Side-chain swaps in a minibinder designed against methylenetetrahydrofolate reductase

Target, methylenetetrahydrofolate reductase (possibly a single domain): MKAGSNLEKVLSEGLFAVTGEISPPKGNDIGAIKRKADLMKGCVDAVNVTDNQTASVRMSSLSTSSLLVQMGLEPVMHMTTRDRNRIAMQSDLMGAAALGVRNVLCLTGVHQSLGNQVDSKNVYDLDSVQLVDCVRMMRD

Starting binder, 63 residues: RLPFFILEVVEVEDDGNYRRITYQDDDGQKYVAVRRKRDDDDDDDVYIYIFGPDENDVDSFLA

Predicted starting complex, target first:
Amino acid sequence: MKAGSNLEKVLSEGLFAVTGEISPPKGNDIGAIKRKADLMKGCVDAVNVTDNQTASVRMSSLSTSSLLVQMGLEPVMHMTTRDRNRIAMQSDLMGAAALGVRNVLCLTGVHQSLGNQVDSKNVYDLDSVQLVDCVRMMRD
Amino acid sequence: RLPFFILEVVEVEDDGNYRRITYQDDDGQKYVAVRRKRDDDDDDDVYIYIFGPDENDVDSFLA
Repeated sequence: MKAGSNLEKVLSEGLFAVTGEISPPKGNDIGAIKRKADLMKGCVDAVNVTDNQTASVRMSSLSTSSLLVQMGLEPVMHMTTRDRNRIAMQSDLMGAAALGVRNVLCLTGVHQSLGNQVDSKNVYDLDSVQLVDCVRMMRD
Repeated sequence: RLPFFILEVVEVEDDGNYRRITYQDDDGQKYVAVRRKRDDDDDDDVYIYIFGPDENDVDSFLA
């Protein structure tokens, strides 16, 4: 076992898992996170927390994941390669681990031209495969 | 060091009624997550996926 998370345990046993998925709020409404968490408690093995899905600005996946840990749920923190360089990714991964996050999903993310910040600059300092390697090196 | 279970998105498929996501862990093991799509999908809703140990098992479960 690499993390010993509940999701890892269920999958390592060859079982189906039930996972939730939420997008963080478009502001700072922690109550919205709490209400979604309450619907899922006791019903899911883990909860996916999206990272500015559709390139639309929301609370970070890191902060929302930390709140879910405090609420007794197991997050799967999404981290796109679109929005931050490798320094920021590594810094956030260290913070996530310190805050109790044990599952990370690496992905590219949809292009910002499809979202609500069309003039933003993408980063793509790493691609998703390179991010996986980076997280693996930080684990090993 | 940092105790992470690491997944990467390999493929996303929408077939009109279902959304399927293929994941891969850092050992190369693949997994499939599936949910039913709704006409009124909303980014602010809670969604539930069935997450299986491989693509053949998930397809059999859905049948």

The site centers on two target strands. The binder's first strand pairs with the backbone of target Arg102, Val104 and Cys106, and its fourth strand with that of target Ala17, Thr19 and Glu21. Beside these strands, target Leu93, Ala97, Val132 and Val135 provide a nonpolar helical surface, while target Phe16 and the basic Lys2, Lys36, Arg58 and Arg139 meet outlying parts of the binder.

All structures and outcomes here are predicted by computation, and none has been measured. Each candidate is built on and compared with the baseline, the best design at that point. Swaps always refer to binder residues.

(1) The calculation favors p.Arg1Gly/p.Phe61Leu over the starting design, and it becomes the baseline. Binder position 1 only grazes target Met138 and Arg139, before and after, and in the binder's helix Leu61 rests on target Phe16 as the phenylalanine did. Removing a positive charge near target Arg139 may help, but the contacts offer no clear explanation.

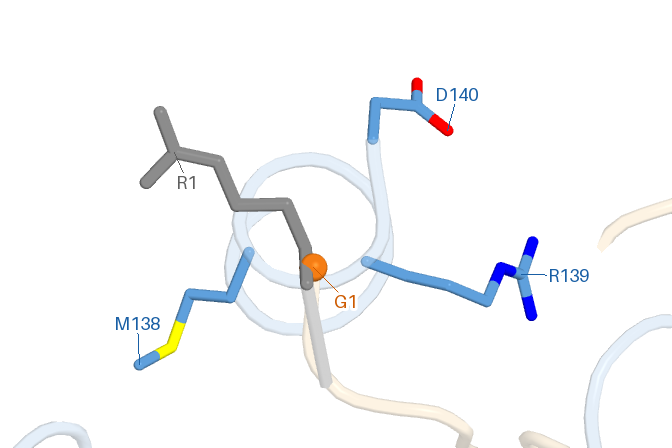
The p.Arg1Gly swap near target Met138, Arg139 and Asp140, with the old side chain gray, the new one orange and target residues blue. Each close-up shows one of several predicted models, with close polar atoms joined by dashes; the text goes by what most predictions agree on, which may be fewer bonds.

(2) The candidate p.Glu8Leu/p.Thr22Val/p.Phe51Met ranks higher, and all three swaps are carried forward. In the first strand, binder Leu8 gives up the glutamate's hydrogen bond to target Ser128 and lies against target Cys106, Ser128 and Val132, a mostly nonpolar patch that plausibly prefers an uncharged partner. Binder Met51 keeps its contact with target Leu11 and its backbone bond to Ala17, but no longer covers Ala17 or Thr19. Binder Val22 makes no lasting contact. The gain cannot be assigned to one swap.

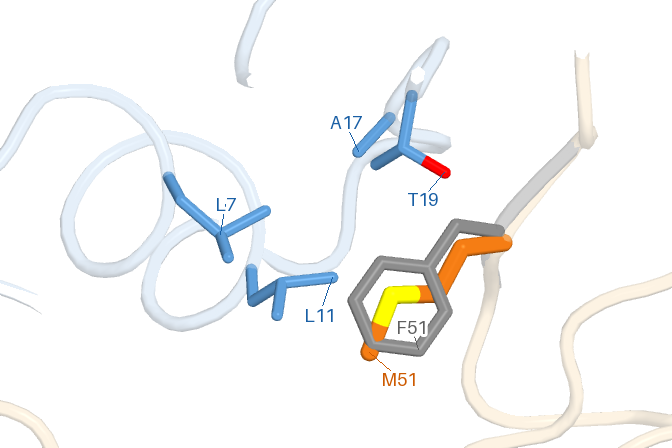
The p.Phe51Met swap beside target Leu7, Leu11, Ala17 and Thr19.

(3) With p.Phe4Glu/p.Asp44Gln/p.Met51Leu, the design ranks lower. Binder Phe4, in the N-terminal loop, fills a pocket lined by target Leu93, Ala97, Val101, Arg102, Val104 and Val135. Glutamate leaves this pocket and ends up near the like charge of target Glu8. Binder Gln44 loses the aspartate's salt bridge to target Arg58 and backbone hydrogen bond to Lys36, and the salt bridges to target Lys2 also disappear. Any of these losses could contribute.

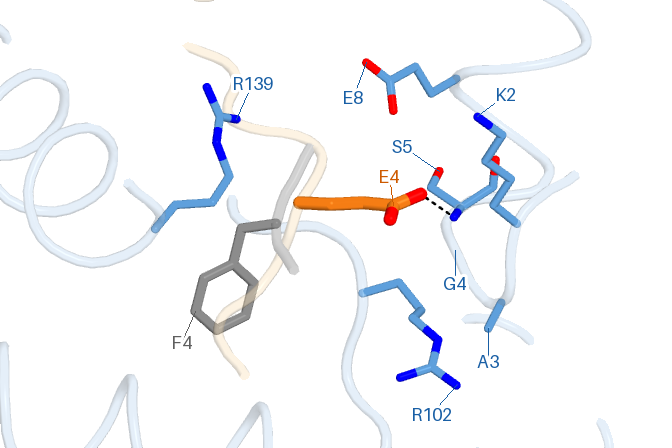
The p.Phe4Glu swap with target Gly4, Ser5, Glu8, Arg102 and Arg139.

(4) The combination p.Gly1Gln/p.Leu2Val/p.Phe4Trp is disfavored. Binder Leu2 lies across target Met94, Ala97 and Met138, whereas the shorter valine reaches only Ala97 and loses the backbone bond to Met138. Binder Trp4 stays in the pocket, trading target Val101 for Met138. New backbone bonds from binder Gln1 to target Met138 and Arg139 apparently do not offset the altered packing.

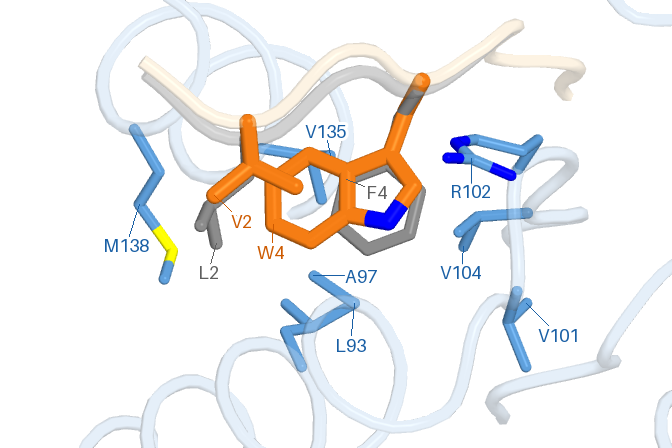
The p.Phe4Trp and p.Leu2Val swaps among target Leu93, Ala97, Val101, Val135 and Met138.

(5) The ranking is essentially unchanged by p.Leu7Ala/p.Asp27Ser/p.Met51Asn, so the baseline stays. Binder Ala7 preserves the strand pairing but loses contact with target Leu105, and binder Ser27 gives up the salt bridge to target Lys2. Binder Asn51 adds hydrogen bonds to target Thr19 and the Ala17 backbone. Either the gains balance the losses or these side chains matter little.

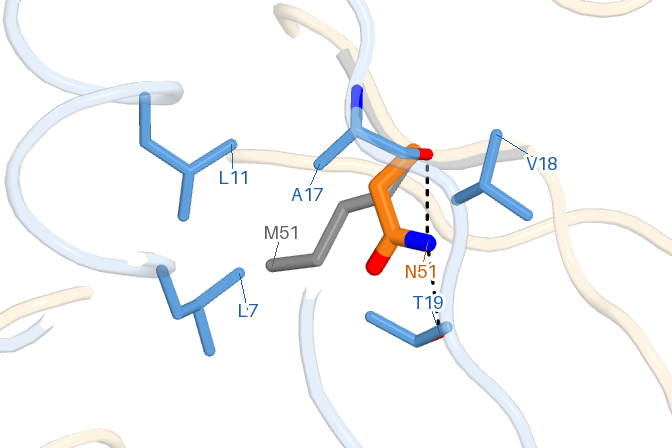
The p.Met51Asn swap beside target Leu11, Ala17, Val18 and Thr19.

(6) The candidate p.Phe4Tyr/p.Leu7Ala/p.Asp43Asn ranks about level with the baseline and is not adopted. Binder Tyr4 keeps the pocket contacts of phenylalanine and adds hydrogen bonds to the backbone of target Leu93 and Ala97, suggesting that the hydroxyl is accommodated. Binder Ala7 again loses target Leu105, while binder Asn43 gains a backbone hydrogen bond to target Ser23.

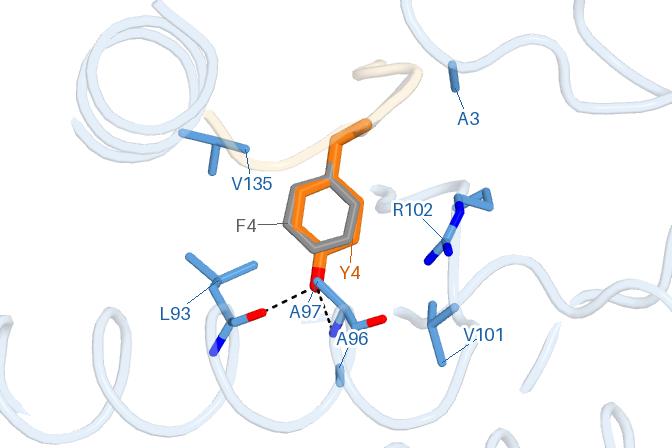
The p.Phe4Tyr swap among target Leu93, Ala97, Val101, Arg102 and Val135.

(7) The calculation strongly disfavors p.Phe4His/p.Leu8Trp. Binder His4 abandons the nonpolar pocket and hydrogen-bonds to target Glu8. The bulky binder Trp8 touches target Cys106 and Val132 but not Ser128, and nearby binder Ile6 loses target Val132. A vacated pocket and crowding along the first strand are both plausible causes.

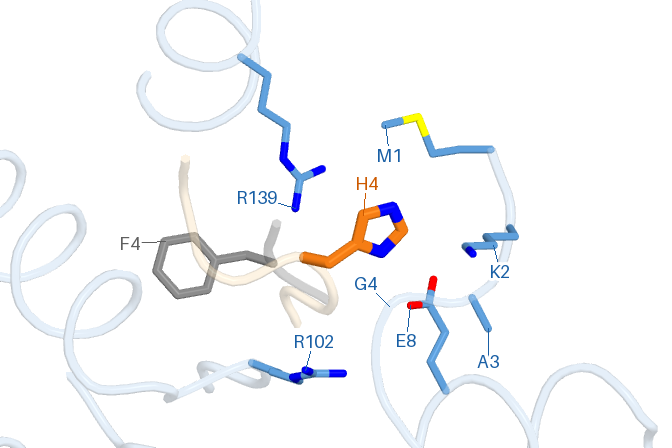
The p.Phe4His swap with target Gly4, Glu8, Arg102 and Arg139.

(8) Introducing p.Tyr47Gln/p.Pro53Glu/p.Asp57Glu gives a design that ranks higher and becomes the baseline. Binder Gln47 retains the backbone pairing with target Glu21, binder Glu53 brushes target Leu11 and Gly14 where proline had no lasting contact, and binder Glu57 stays against target Phe16. These small differences do not explain the improvement.

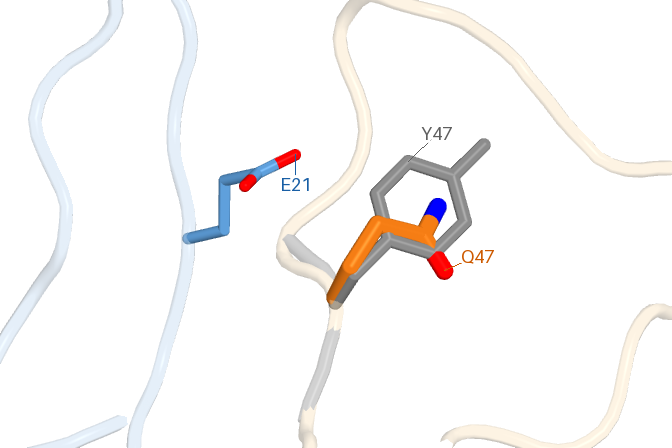
The p.Tyr47Gln swap opposite target Glu21.

(9) Against the new baseline, p.Asp27Arg/p.Asp44Leu/p.Leu61Phe ranks lower. Neither binder Arg27 nor Leu44 holds on to the target, and the salt bridges to target Lys2 and Arg58 are lost, along with the hydrogen bond to Lys36. Binder Phe61 still meets target Phe16. Removing acidic partners of basic target residues is a likely cost, although reversing the earlier swap at position 61 may also count.

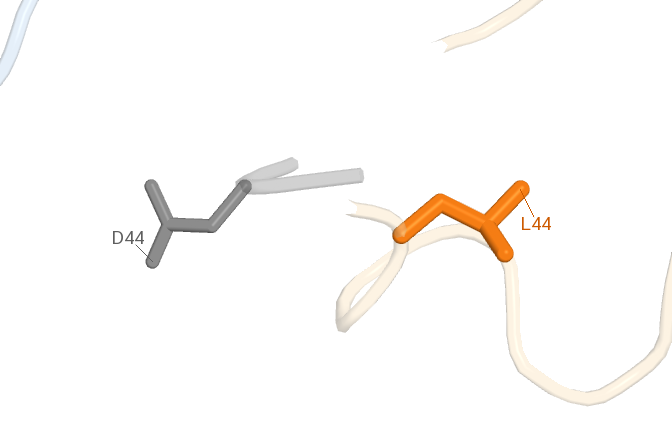
The p.Asp44Leu swap, with the old binder laid onto the new pose and no target residue near enough to draw.

(10) The set p.Gly1Gln/p.Val9Gln/p.Gln47Tyr is neither favored nor disfavored, and the baseline is kept. Binder Gln1 gains backbone bonds to target Met138 and Arg139. Binder Gln9 loses target Leu105 but still touches Leu107 and pairs with Cys106. Restored binder Tyr47 pairs with target Glu21 just as glutamine does, consistent with a mainly backbone role.

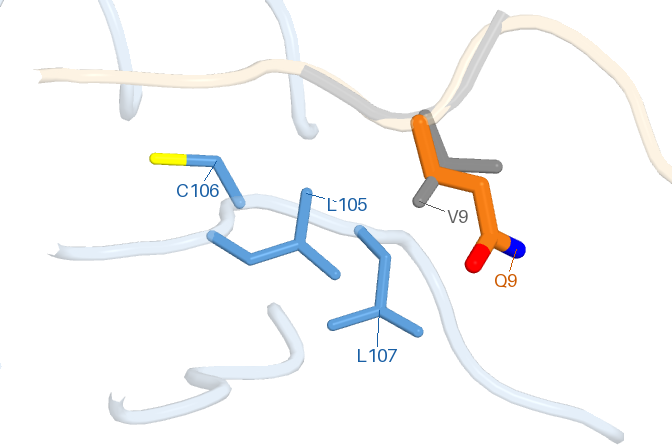
The p.Val9Gln swap alongside target Leu105, Cys106 and Leu107.

(11) With p.Pro3Glu/p.Asp43Thr, the rank is about the same and neither swap is retained. Binder Pro3 leans on target Arg102, whereas glutamate only skims it and its neighbors, forming no salt bridge. Binder position 43 remains at the fringe, near target Ser23 and Arg58. Neither position appears to carry much of the interface.

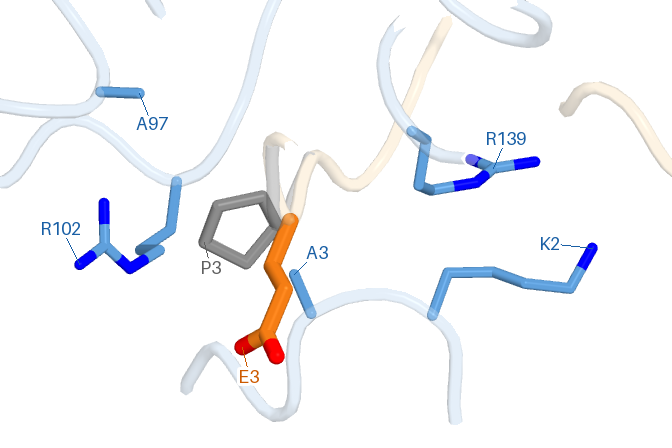
The p.Pro3Glu swap near target Lys2, Ala3, Arg102 and Arg139.

(12) The pair p.Ile6Glu/p.Tyr31Trp roughly ties with the baseline, which stands. Binder Ile6 lies along a target helix, touching Val132, Val135, Arg136 and Arg139. Glutamate still reaches those valines and forms a salt bridge with target Arg139, which may compensate for reduced packing. Binder Trp31 takes over the tyrosine's contact with target Leu11.

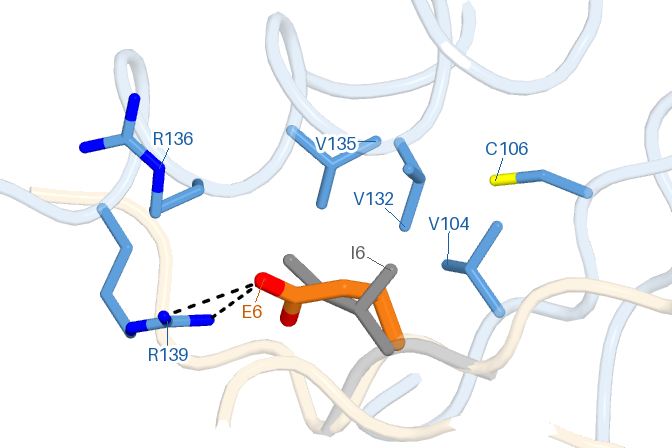
The p.Ile6Glu swap facing target Val132, Val135, Arg136 and Arg139.

(13) The candidate p.Ile6Phe/p.Asp26Glu/p.Glu57Thr is disfavored by the calculation. Binder Phe6 reaches target Val104, Cys106 and Leu131 while leaving Arg136 and Arg139. Binder Leu2 loses target Ala97 and its backbone bond to Met138, so the larger ring may displace the neighboring segment. Binder Glu26 keeps salt bridges to target Arg136 and Arg139 but not Lys2, and binder Thr57 remains on target Phe16.

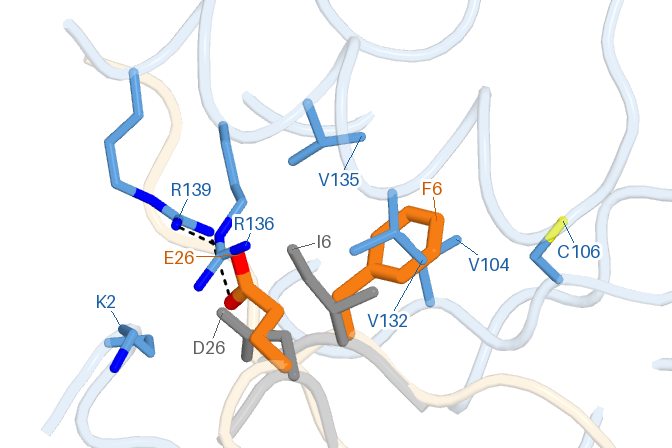
The p.Ile6Phe and p.Asp26Glu swaps with target Lys2, Val104, Cys106, Arg136 and Arg139.

(14) The design carrying p.Phe5Leu/p.Ile6Met/p.Tyr49Leu ranks far lower. Binder Leu5 no longer reaches target Leu11. Binder Met6 gains target Val104 but loses Val132, Arg136 and Arg139, and binder Leu49 lacks the tyrosine's contact with target Glu21. Backbone pairing persists in both strands, which points to lost side-chain packing without singling out a swap.

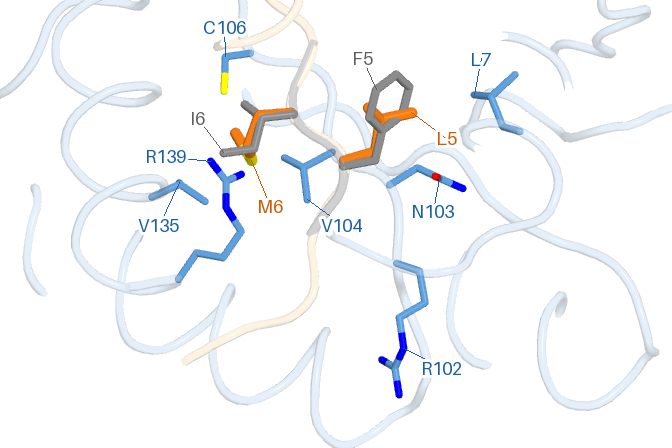
The p.Phe5Leu and p.Ile6Met swaps among target Leu7, Asn103, Val104, Val135 and Arg139.

(15) The calculation is essentially indifferent to p.Phe4Tyr/p.Ile48Leu/p.Val58Pro, and the baseline remains. Binder Tyr4 again fills the pocket and bonds to the backbone of target Leu93 and Ala97. Binder Leu48 has only glancing contacts, like the isoleucine. Binder Pro58 still touches target Phe16, although binder Glu57 no longer does.

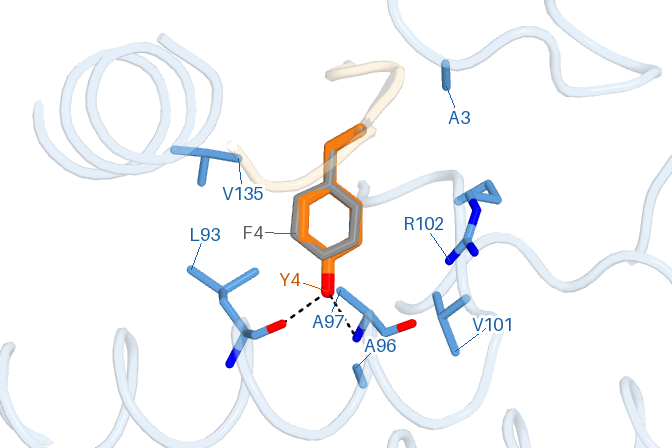
The p.Phe4Tyr swap beside target Leu93, Ala96, Ala97 and Val101.

(16) No appreciable change in rank follows p.Tyr23Asp/p.Asp45Ser/p.Gln47His, which is not carried forward. Binder Asp23 largely gives up the tyrosine's contact with target Leu105. Binder His47 adds packing against target Glu21 to its backbone pairing, and binder Ser45 stays marginal. As in candidates 5, 6 and 10, reduced coverage of target Leu105 seems tolerable.

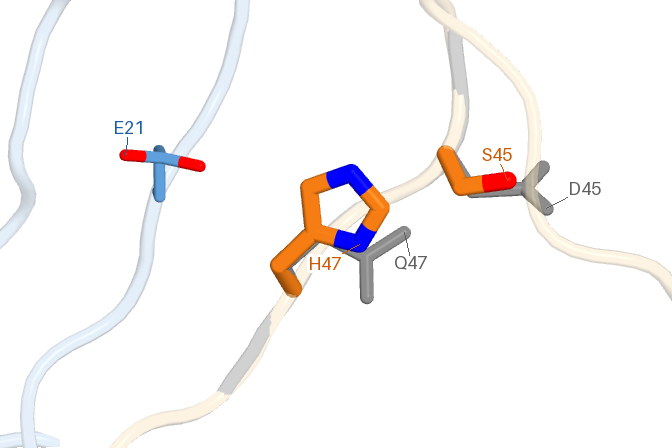
The p.Gln47His and p.Asp45Ser swaps next to target Glu21.

(17) The pair p.Leu8Phe/p.Ile50Ala ranks lower. Like tryptophan earlier, binder Phe8 loses target Ser128, and here the adjacent backbone bond between binder Val9 and target Cys106 also breaks, suggesting that a ring fits poorly. Binder Ala50 falls short of target Phe16, and binder Asp44 loses target Lys36 and Arg58 as other loop residues engage them. The penalty may therefore be shared.

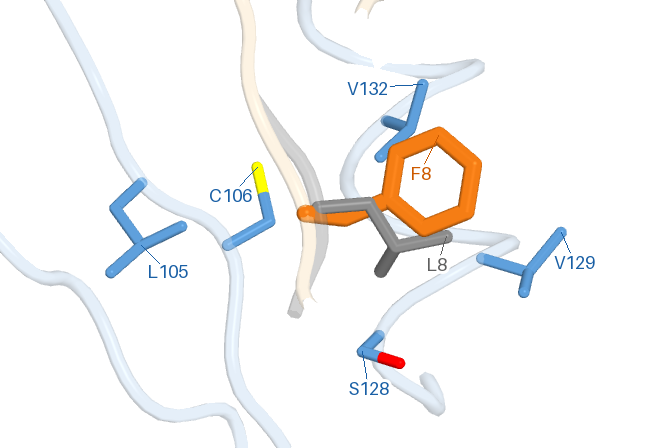
The p.Leu8Phe swap facing target Cys106, Ser128, Val129 and Val132.

(18) The combination p.Phe4Leu/p.Asp26Tyr/p.Asp44Trp is strongly disfavored. Binder Leu4 fills only part of the pocket, missing target Leu93, Ala97 and Val101. Binder Tyr26 rests on target Val132 and Arg136 but forfeits the salt bridges to Lys2, Arg136 and Arg139, while binder Trp44 finds no stable partner. Losses of packing and charge pairing probably add up.

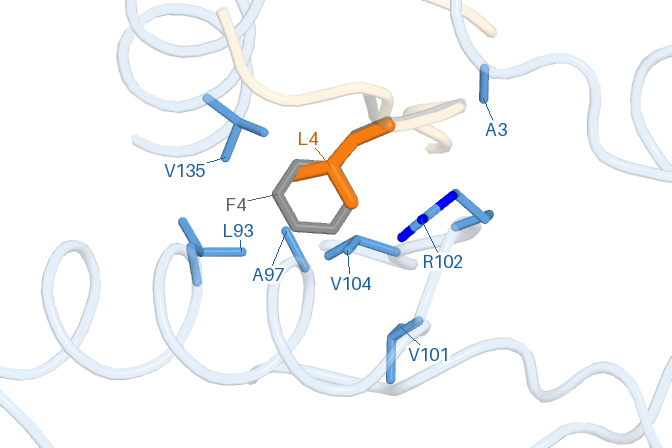
The p.Phe4Leu swap among target Leu93, Ala97, Val101, Val104 and Val135.

(19) With p.Leu2Phe/p.Asp45Val/p.Gln47Ser, the design ranks lower. Binder Phe2 and Ser47 reproduce their predecessors' contacts, and binder Val45 only grazes target Lys36. The links to target Lys36 and Arg58 pass from binder Asp44 to Asp43, which also forms a salt bridge with target Lys26. The loop seems to shift, but the contacts do not clearly account for the decline.

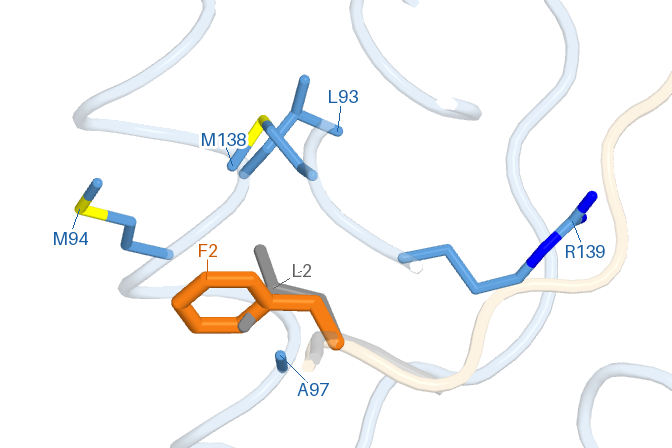
The p.Leu2Phe swap near target Leu93, Met94, Ala97 and Met138.

The best design overall is candidate 8, which accumulates p.Arg1Gly/p.Glu8Leu/p.Thr22Val/p.Tyr47Gln/p.Phe51Met/p.Pro53Glu/p.Asp57Glu/p.Phe61Leu. It ranks far higher than the starting design, and its interface is predicted with confidence.

Final binder: GLPFFILLVVEVEDDGNYRRIVYQDDDGQKYVAVRRKRDDDDDDDVQIYIMGEDENEVDSLLA

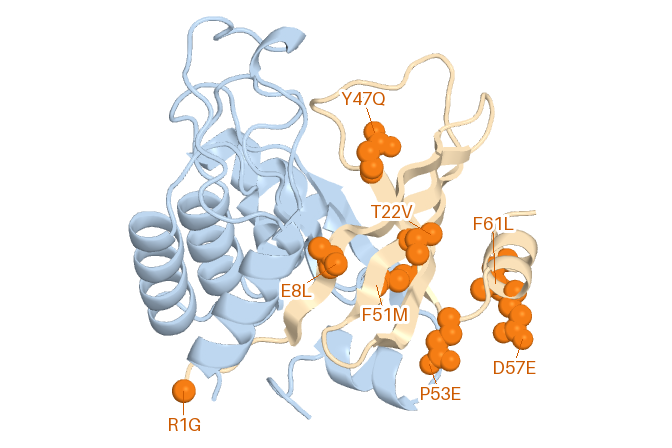
The whole final complex, with the target pale blue, the binder pale orange and side chains that differ from the start as orange spheres.

The predictions favor a binder that pairs with both target strands, through the backbone of binder positions 5, 7 and 9 and of 47, 49 and 51. Because every candidate combines swaps, the side-chain preferences are inferred. Binder position 4 is best served by phenylalanine or tyrosine, which fill the pocket around target Leu93 and Ala97. Also favored are binder Leu2 across target Met94, Ala97 and Met138, binder Phe5 against target Leu11, and binder Leu8 between target Cys106 and Val132. Binder position 6 accepts isoleucine, or a glutamate that reaches target Arg139. Binder Tyr49 on target Glu21, and binder Ile50 and Leu61 on target Phe16, appear worth keeping, as do binder Asp26 and Asp44 opposite the target's lysines and arginines. Binder positions 3, 7, 43, 47 and 51 tolerate some variation.

The predictions argue against glutamate, histidine, leucine or tryptophan at binder position 4, phenylalanine or methionine at 6, aromatic rings at 8, smaller side chains at 2, 5, 49 and 50, and swaps that separate binder Asp44 from target Lys36 and Arg58.